Shaping a minibinder against a cupin domain

A tyrosine sits on one of the strands of our target, offering a ring to pack against and a hydroxyl for hydrogen bonding. The target is an (S)-ureidoglycine aminohydrolase cupin domain-containing protein from Alcaligenaceae, and our binder is a helical minibinder of 73 residues.

Here is the target, possibly one domain of the full protein: MSDKNPSLVRFSTGPLTNPTLGQPKRPLSGNACFRSVAMFEGYEGNVHGGVWESTSGTFQADTTGYIEFGHIVEGSCRVVDLDGTVNALGAGDSFVMPEGYHGRWEVDSFVKKIYFITKTA

And here is the starting binder: NEMEKIKKEGLEMVNEYAPEDLEKFKEAVKNGKMFEALEELKKKYAGSDGDDEGHKMILAIYDLMRKIKKVNQ

Predicted structure:
């Protein structure tokens, strides 16, 4: 067994290779289609990162049990808090959804993000 | 019994997130192969962690696998 220093993992944000297709389980409107590629898994599955895309649609956000860091690489969206605060996000914007965040995603046409999640205790 | 709680959690998780896999998973649990079945689910759904529900499923699979290992120590 090697205890060598781990190597850097790059996140490729170009066209997705062999993406997993999905859709929101809690849609609010539209027919959003998800495409994602997992690029990192660590700490016995407690930490995951990758690239995710969505087409137009509105769907619930719920981070019960984990924290998400995200960075928008292409396109745009709004993430709306429960109190109605609208957070417009476009390419170059970063965000954190703290554990237990509830709100919604609104995607008018297309959005692509890198994400990194950490399970909380 | 702690293992029975884990089996119940596994069945509930599969019913919630991957109902098309439920009958196969039930058979694996009956035959004492729940850990192997969880490994297969992890592999099948590995790329599903890009959205909220996918995150939750993958995390739940790992949590169940850790619980089984702990009980078997």
């Amino acid at each position: 067994m090697s205890d060598k220093n781990p190597s850097l993992v790059r996140f490729s944000t170009g066209p997705l290779t062999n993406p997993t297709l999905g859709q929101p389980k809690r849609p609010l409107s539209g027919n959003a289609c998800f495409r994602s590629v997992a690029m990192f898994e660590g700490y016995e599955g407690n930490v995951h990162g990758g690239v995710w895309e969505s087409t137009s649609g509105t769907f619930q956000a719920d981070t019960t049990g984990y924290i998400e860091f995200g960075h928008i690489v292409e396109g745009s969206c709004r993430v709306v808090d429960l109190d109605g605060t609208v957070n417009a996000l476009g390419a170059g914007d970063s965000f954190v959804m703290p554990e237990g965040y509830h709100g919604r995603w609104e995607v008018d046409s297309f959005v692509k993000k890198i994400y990194f999640i950490t399970k909380t205790a | 019994n702690e293992m029975e709680k884990i089996k119940k959690e596994g069945l509930e998780m599969v019913n919630e997130y991957a109902p098309e896999d439920l009958e196969k998973f039930k058979e694996a649990v009956k035959n004492g192969k729940m850990f192997e079945a969880l490994e297969e689910l992890k592999k099948k759904y590995a790329g599903s962690d890009g959205d909220d529900e996918g995150h939750k499923m993958i995390l739940a699979i790992y949590d169940l696998m850790r619980k089984i290992k702990k009980v078997n120590q």

Every structure and outcome I describe comes from computation, with nothing measured at the bench. Each step mutates the parent, meaning the best binder so far, and is compared with it.

We begin with E53Q and K56P in the binder's fourth helix. The starting design has no reliable pose, so we cannot say what either old residue touches. Incorporating the pair is predicted to reduce affinity. The variant finds no settled pose either, and proline may disrupt the helix. The parent stays.

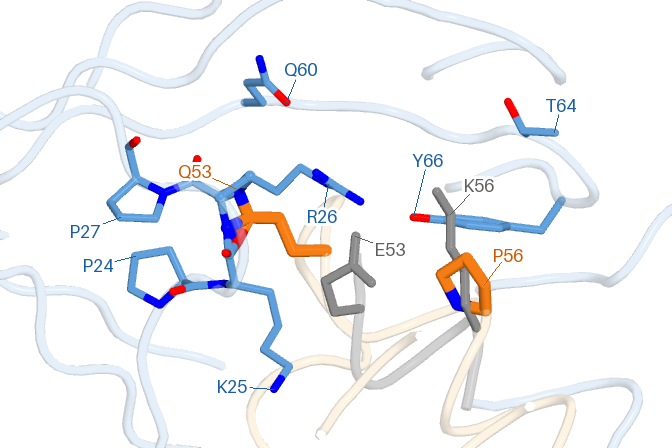
E53Q and K56P near target K25, R26 and Y66, with old side chains gray, new ones orange and target residues blue. Here and below, any dashes link polar atoms that lie close in one sampled model; only those that persist from model to model count as bonds in the text.

Next come H55N and L59F, in the same helix, again with no dependable contacts beforehand. Together they may render the binder far more potent than the parent, by prediction. Now a pose emerges. N55 hydrogen bonds to target Y66 and packs against it and I117, while F59 rests on target N46, H48, Y66, I117, T118 and K119. An aromatic anchor beside a small polar partner plausibly suits this patch, though we cannot divide the credit. Both are carried forward.

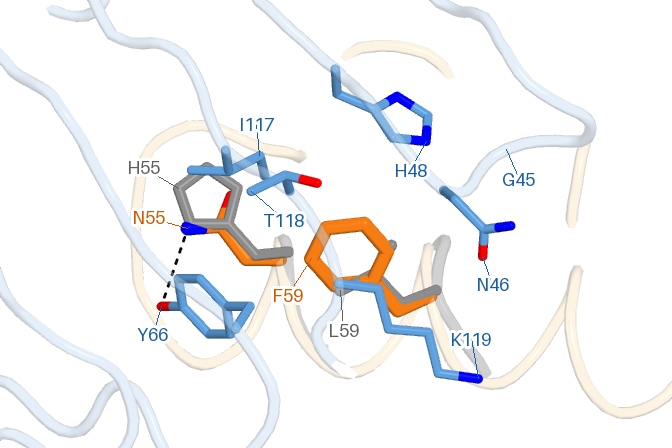
L59F and H55N with target H48, Y66, I117 and K119.

Now take Y17Q, A18S and K56Q. In the parent, the backbone of Y17 in helix one bonds to target K25, loop residue A18 grazes it, and K56 meets target D62 and Y66. The trio makes modelled binding weaker. K25 is almost released, and Q56 keeps a hydrogen bond to the D62 backbone but loses the salt bridge and packing. Either loss could matter.

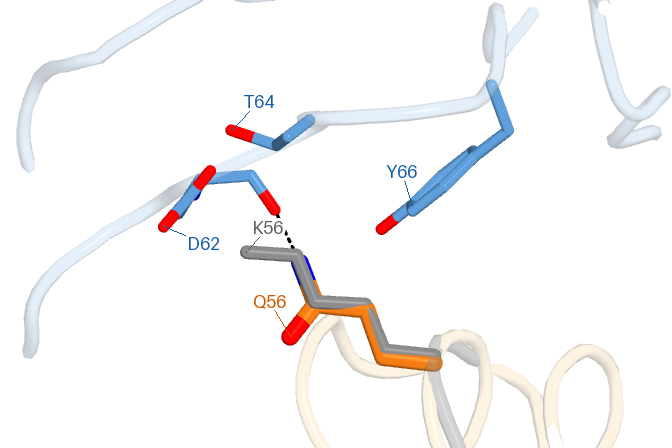
K56Q with target D62, T64 and Y66.

D49L, D52E and E53I change an acidic stretch where a loop enters helix four. D49 bonds to target S36 and Y115, D52 to the target D62 backbone, and E53 to target K25 and R26. Here's my read of the prediction: probably a large loss in affinity. No trustworthy pose remains, perhaps because two greasy side chains replace polar partners.

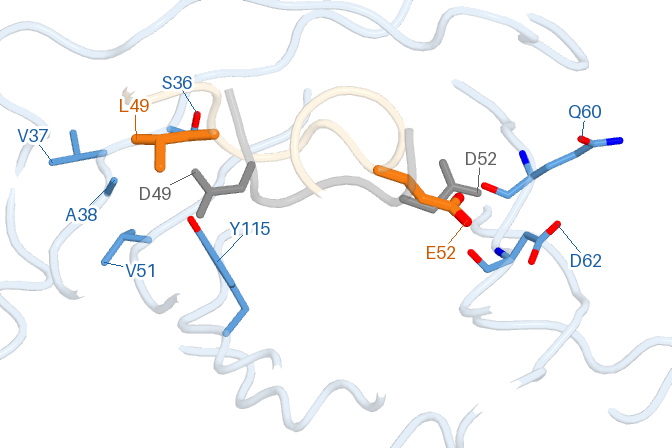
D49L and D52E, laid onto the parent's pose, with target S36, D62 and Y115.

We turn to N55H, F59I and Y62S. N55 and F59 share target Y66 and I117, and binder Y62, further along the helix, bonds to target E41 and covers E44, G45 and H48. Predicted binding by this variant trails the parent's badly. H55 lacks the hydrogen bond to Y66, I59 reaches fewer residues, and S62 touches only G45. Shedding two aromatic rings probably leaves too little surface in contact.

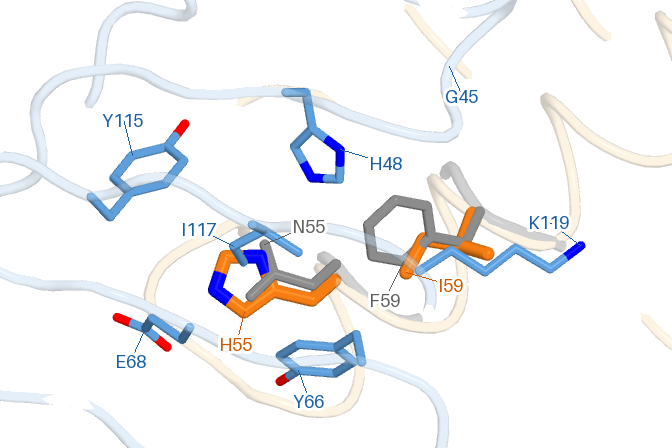
F59I and N55H with target H48, Y66, Y115 and I117.

Y62W changes only that binder tyrosine lying over target E41. For this variant, the computed affinity improves. Tryptophan keeps the hydrogen bond and the packing on target E41, E44 and G45, but leaves H48, and binder K56 loses a hydrogen bond. The contacts alone don't explain the gain, although a broader ring may cover the loop better. W62 joins the parent.

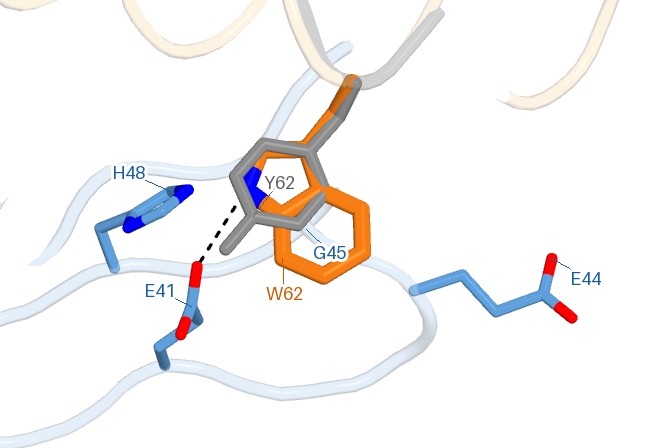
Y62W with target E41, E44, G45 and H48.

Consider M3L, N55H and W62S. M3, in helix one, has no lasting contact, while N55 bonds to target Y66 and W62 to target E41. Incorporating all three is expected to reduce affinity sharply. L3 stays off the interface, H55 packs without the hydrogen bond, and S62 retains only target G45. I suspect the latter two changes.

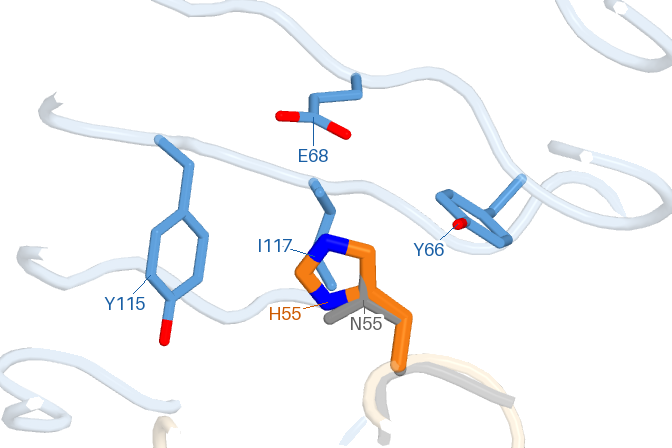
N55H with target Y66, Y115 and I117.

Then we have G47S and F59I. The backbone of G47, in helix three, bonds to target S36, and F59 fills the patch around target I117. The model suggests these render the binder far less potent. The pose becomes uncertain. Serine may crowd a close backbone approach, and branched isoleucine cannot reproduce a flat ring.

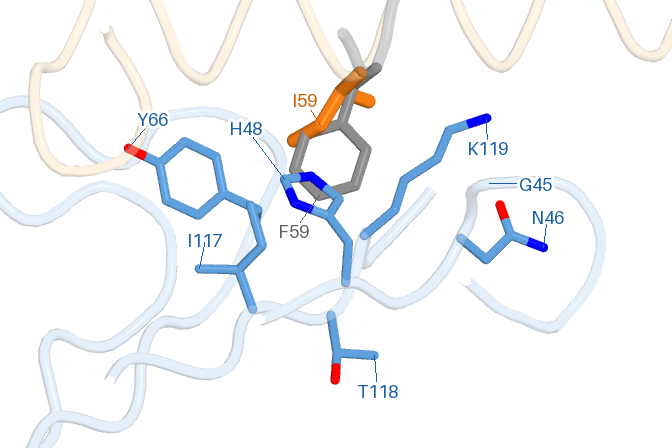
F59I with target H48, Y66, I117 and K119.

F59N and R66E alter that same phenylalanine and binder R66, which lies late in helix four, bonding to target N46 and the E44 backbone, close to K119. The pair makes predicted binding much weaker. No convincing pose survives. Asparagine offers little nonpolar surface, and target E44 might repel the new glutamate.

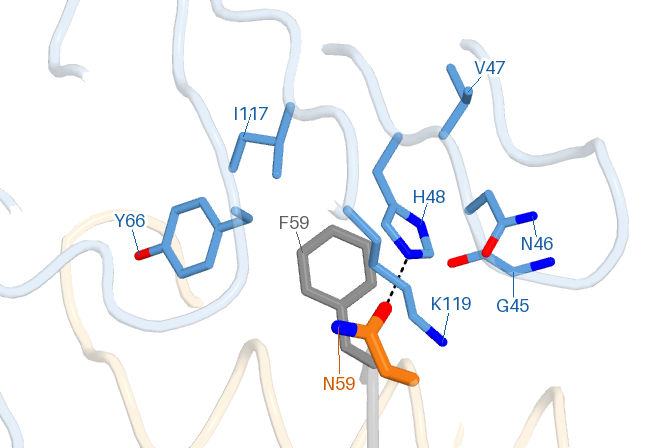
F59N with target N46, H48, Y66 and I117.

Next are D52E, F59W and D63E, each a larger residue in helix four. D52 sits against target D62, F59 occupies its patch, and D63 just brushes target K119. My read of the model is a probable steep loss in affinity. With no credible pose to inspect, I can only infer that something here is too big.

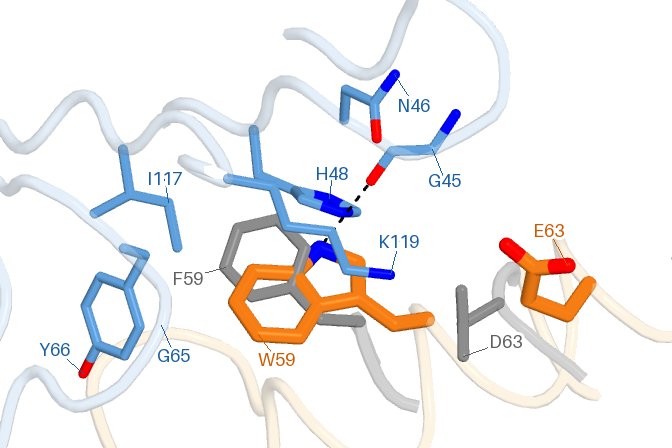
F59W and D63E with target H48, Y66, I117 and K119.

Now D51Q and F59Q, where loop residue D51 leans on target F34 and F59 on the Y66 and I117 patch. Computed binding by this variant falls far behind the parent's. Q51 still meets F34. Q59 bonds to target H48 and the G45 backbone but abandons Y66 and I117, and binder N55 loses its bond to Y66. New hydrogen bonds apparently cannot replace the ring's packing.

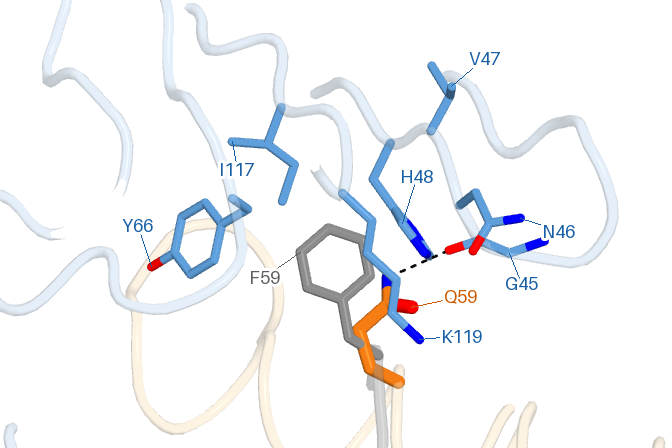
F59Q with target G45, H48, Y66 and I117.

G47T, N55I and W62K replace residues that hydrogen bond to target S36, Y66 and E41, respectively. For this variant, the predicted affinity declines markedly. T47 bonds to target T20 instead, I55 packs but cannot bond to Y66, and K62 reaches the target E44 backbone while losing E41. A positive charge beside this acidic loop seems insufficient, though all three changes could contribute.

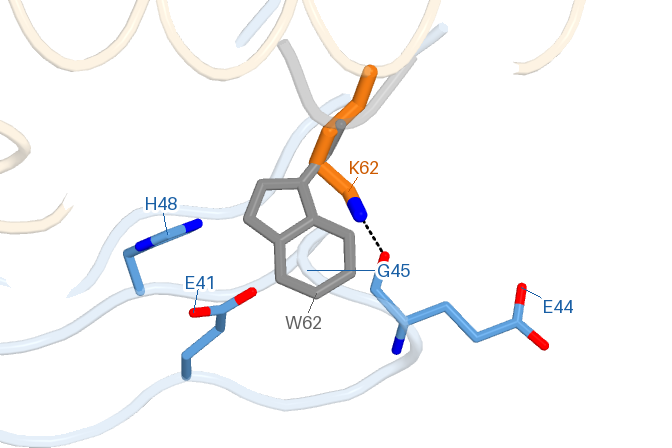
W62K with target E41, E44 and G45.

Take E53D and F59S. E53 lies against target K25, bonding to its backbone, and F59 spans the patch from target H48 to K119. Incorporating these should, in the model, reduce affinity greatly. D53 keeps K25 and forms a salt bridge with target R26, but S59 holds only K119. The emptied patch is the likelier cause.

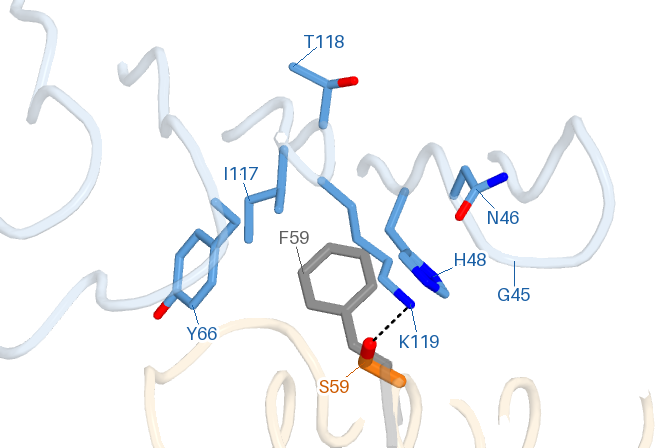
F59S with target Y66, I117 and K119.

D52I comes alone, replacing the aspartate that bonds to the backbone of target D62. It is predicted to render the binder much less potent than the parent. Isoleucine packs on target Q60, A61 and D62 but cannot make that bond, and binder D49, G50 and E53 each lose a hydrogen bond. A bulky, nonpolar group here probably displaces the neighboring loop.

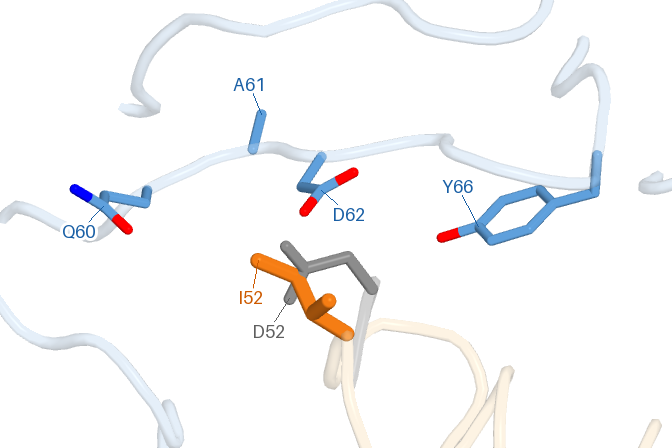
D52I with target Q60, A61 and D62.

D52H and R66Y revisit that aspartate and the arginine bonded to target E44 and N46. They make expected binding weaker. H52 keeps the bond to target D62 and adds bonds to Y66 and W105, whereas the binder's new tyrosine scarcely reaches E44. Losing the arginine's bonds, or accommodating the histidine, may outweigh the additions.

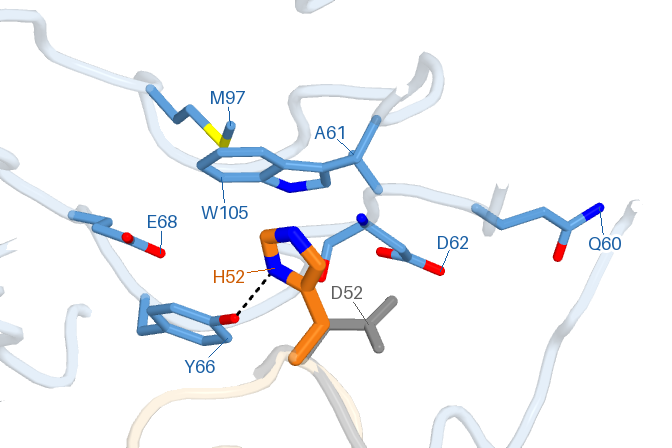
D52H with target D62, Y66, M97 and W105.

We move to E16Q, N55H and W62S. E16, in helix one, forms a salt bridge with target R26, while N55 and W62 bond to target Y66 and E41. My read on the computed result is probably a major loss in affinity. All three interactions disappear. N55H and W62S recur together from an earlier step, which points toward that pair without separating them.

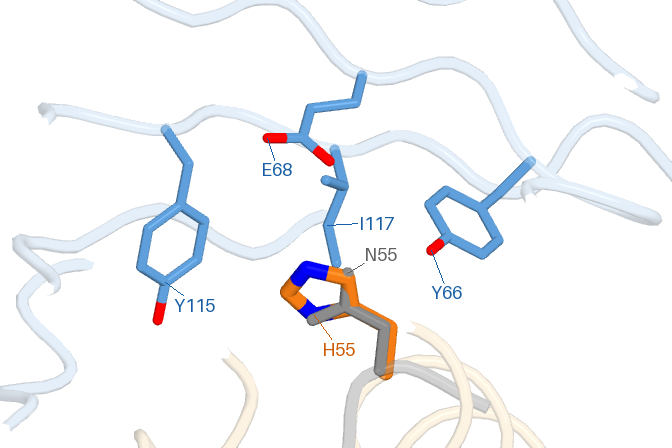
N55H with target Y66, E68, Y115 and I117.

Now N15Q, D52S and M65K. N15 in helix one and M65 in helix four make no persistent contact, and D52 bonds to the target D62 backbone. Predicted binding by this variant far surpasses the parent's. Q15 and K65 remain off the interface, while S52 keeps the bond and adds packing on target A61. Nearby, binder D49 trades target Y115 for S36, and binder K42 pairs with target E41. A small, neutral hydrogen bonder may fit best beside acidic D62, but serine is never tested alone. All three are carried forward.

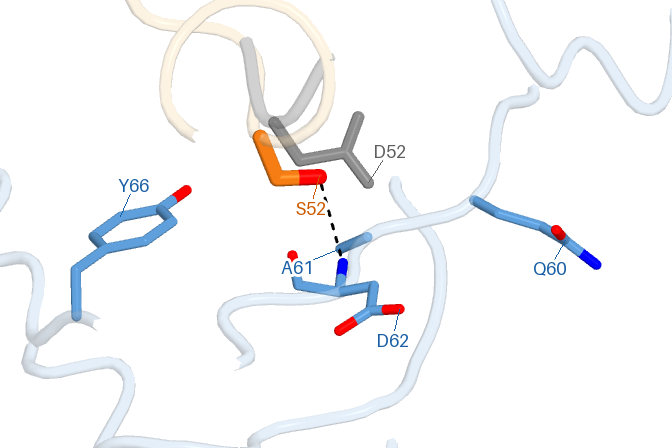
D52S with target Q60, A61 and D62.

K56Y and R66H replace two positive residues. K56 forms a salt bridge with target D62 and packs on target Y66, while binder R66 bonds to the target E44 backbone. For this variant, modelled affinity drops steeply. Y56 touches only target T64, and H66 hardly reaches E44. These acidic spots seem to prefer long, basic side chains.

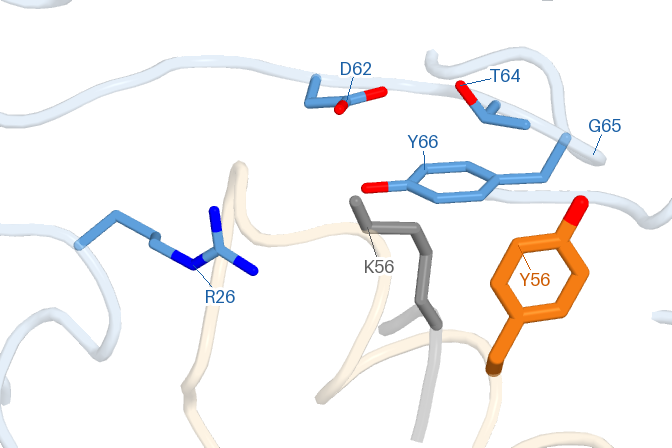
K56Y with target D62, T64 and Y66.

Consider Y17W, S52K and R66Y, whose old residues hydrogen bond to target K25, D62 and E44, respectively. Incorporating them is predicted to reduce affinity severely. The model no longer settles on a pose. Lysine may be too long for position 52, though the other mutations could share responsibility.

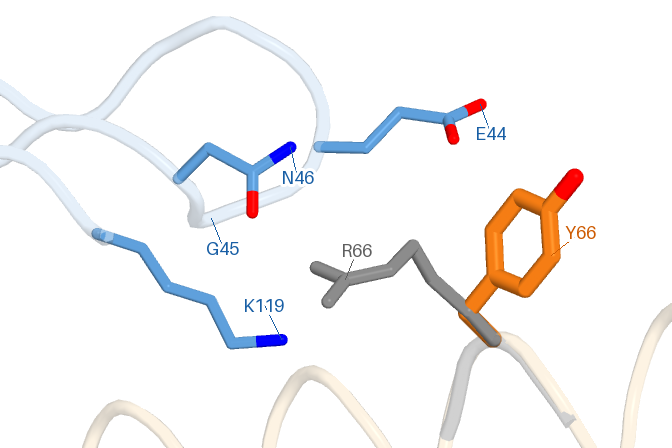
R66Y, laid onto the parent's pose, with target E44, N46 and K119.

The best design overall therefore carries N15Q, D52S, H55N, L59F, Y62W and M65K. It has a confidently modelled interface and is predicted to bind far better than the start.

Its sequence is: NEMEKIKKEGLEMVQEYAPEDLEKFKEAVKNGKMFEALEELKKKYAGSDGDSEGNKMIFAIWDLKRKIKKVNQ

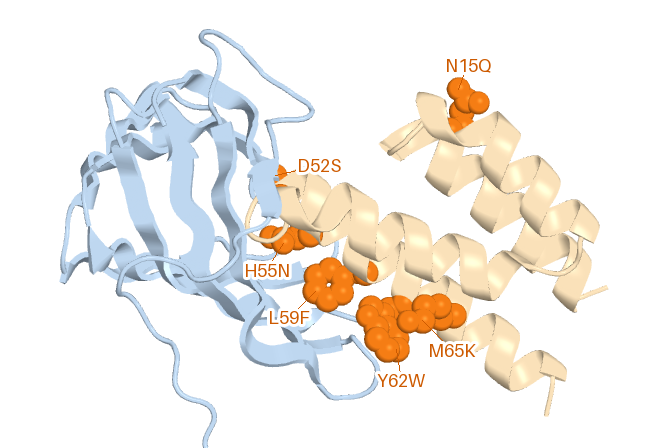
The final complex, target pale blue and binder pale orange, with side chains that differ from the start as orange spheres.

So what does this target want? The predictions favor a helix presenting phenylalanine at binder position 59 to the patch around target H48, Y66 and I117, with asparagine at 55 bonding to that tyrosine. At binder position 62 they favor a large aromatic that can bond to target E41, tryptophan over tyrosine. Position 52 appears to want a small polar residue that bonds to the target D62 backbone. Around that core, they favor keeping binder K56 toward target D62, binder R66 toward target E44, an acid at 53 toward target R26, and the glycine and aspartate at 47 and 49.

They discourage bulk at 52, serine or lysine at 62, and every replacement tried for F59 or N55. Most of these preferences come from combined mutations, and only Y62W and D52I are isolated, so treat the rest as inferences still to be tested.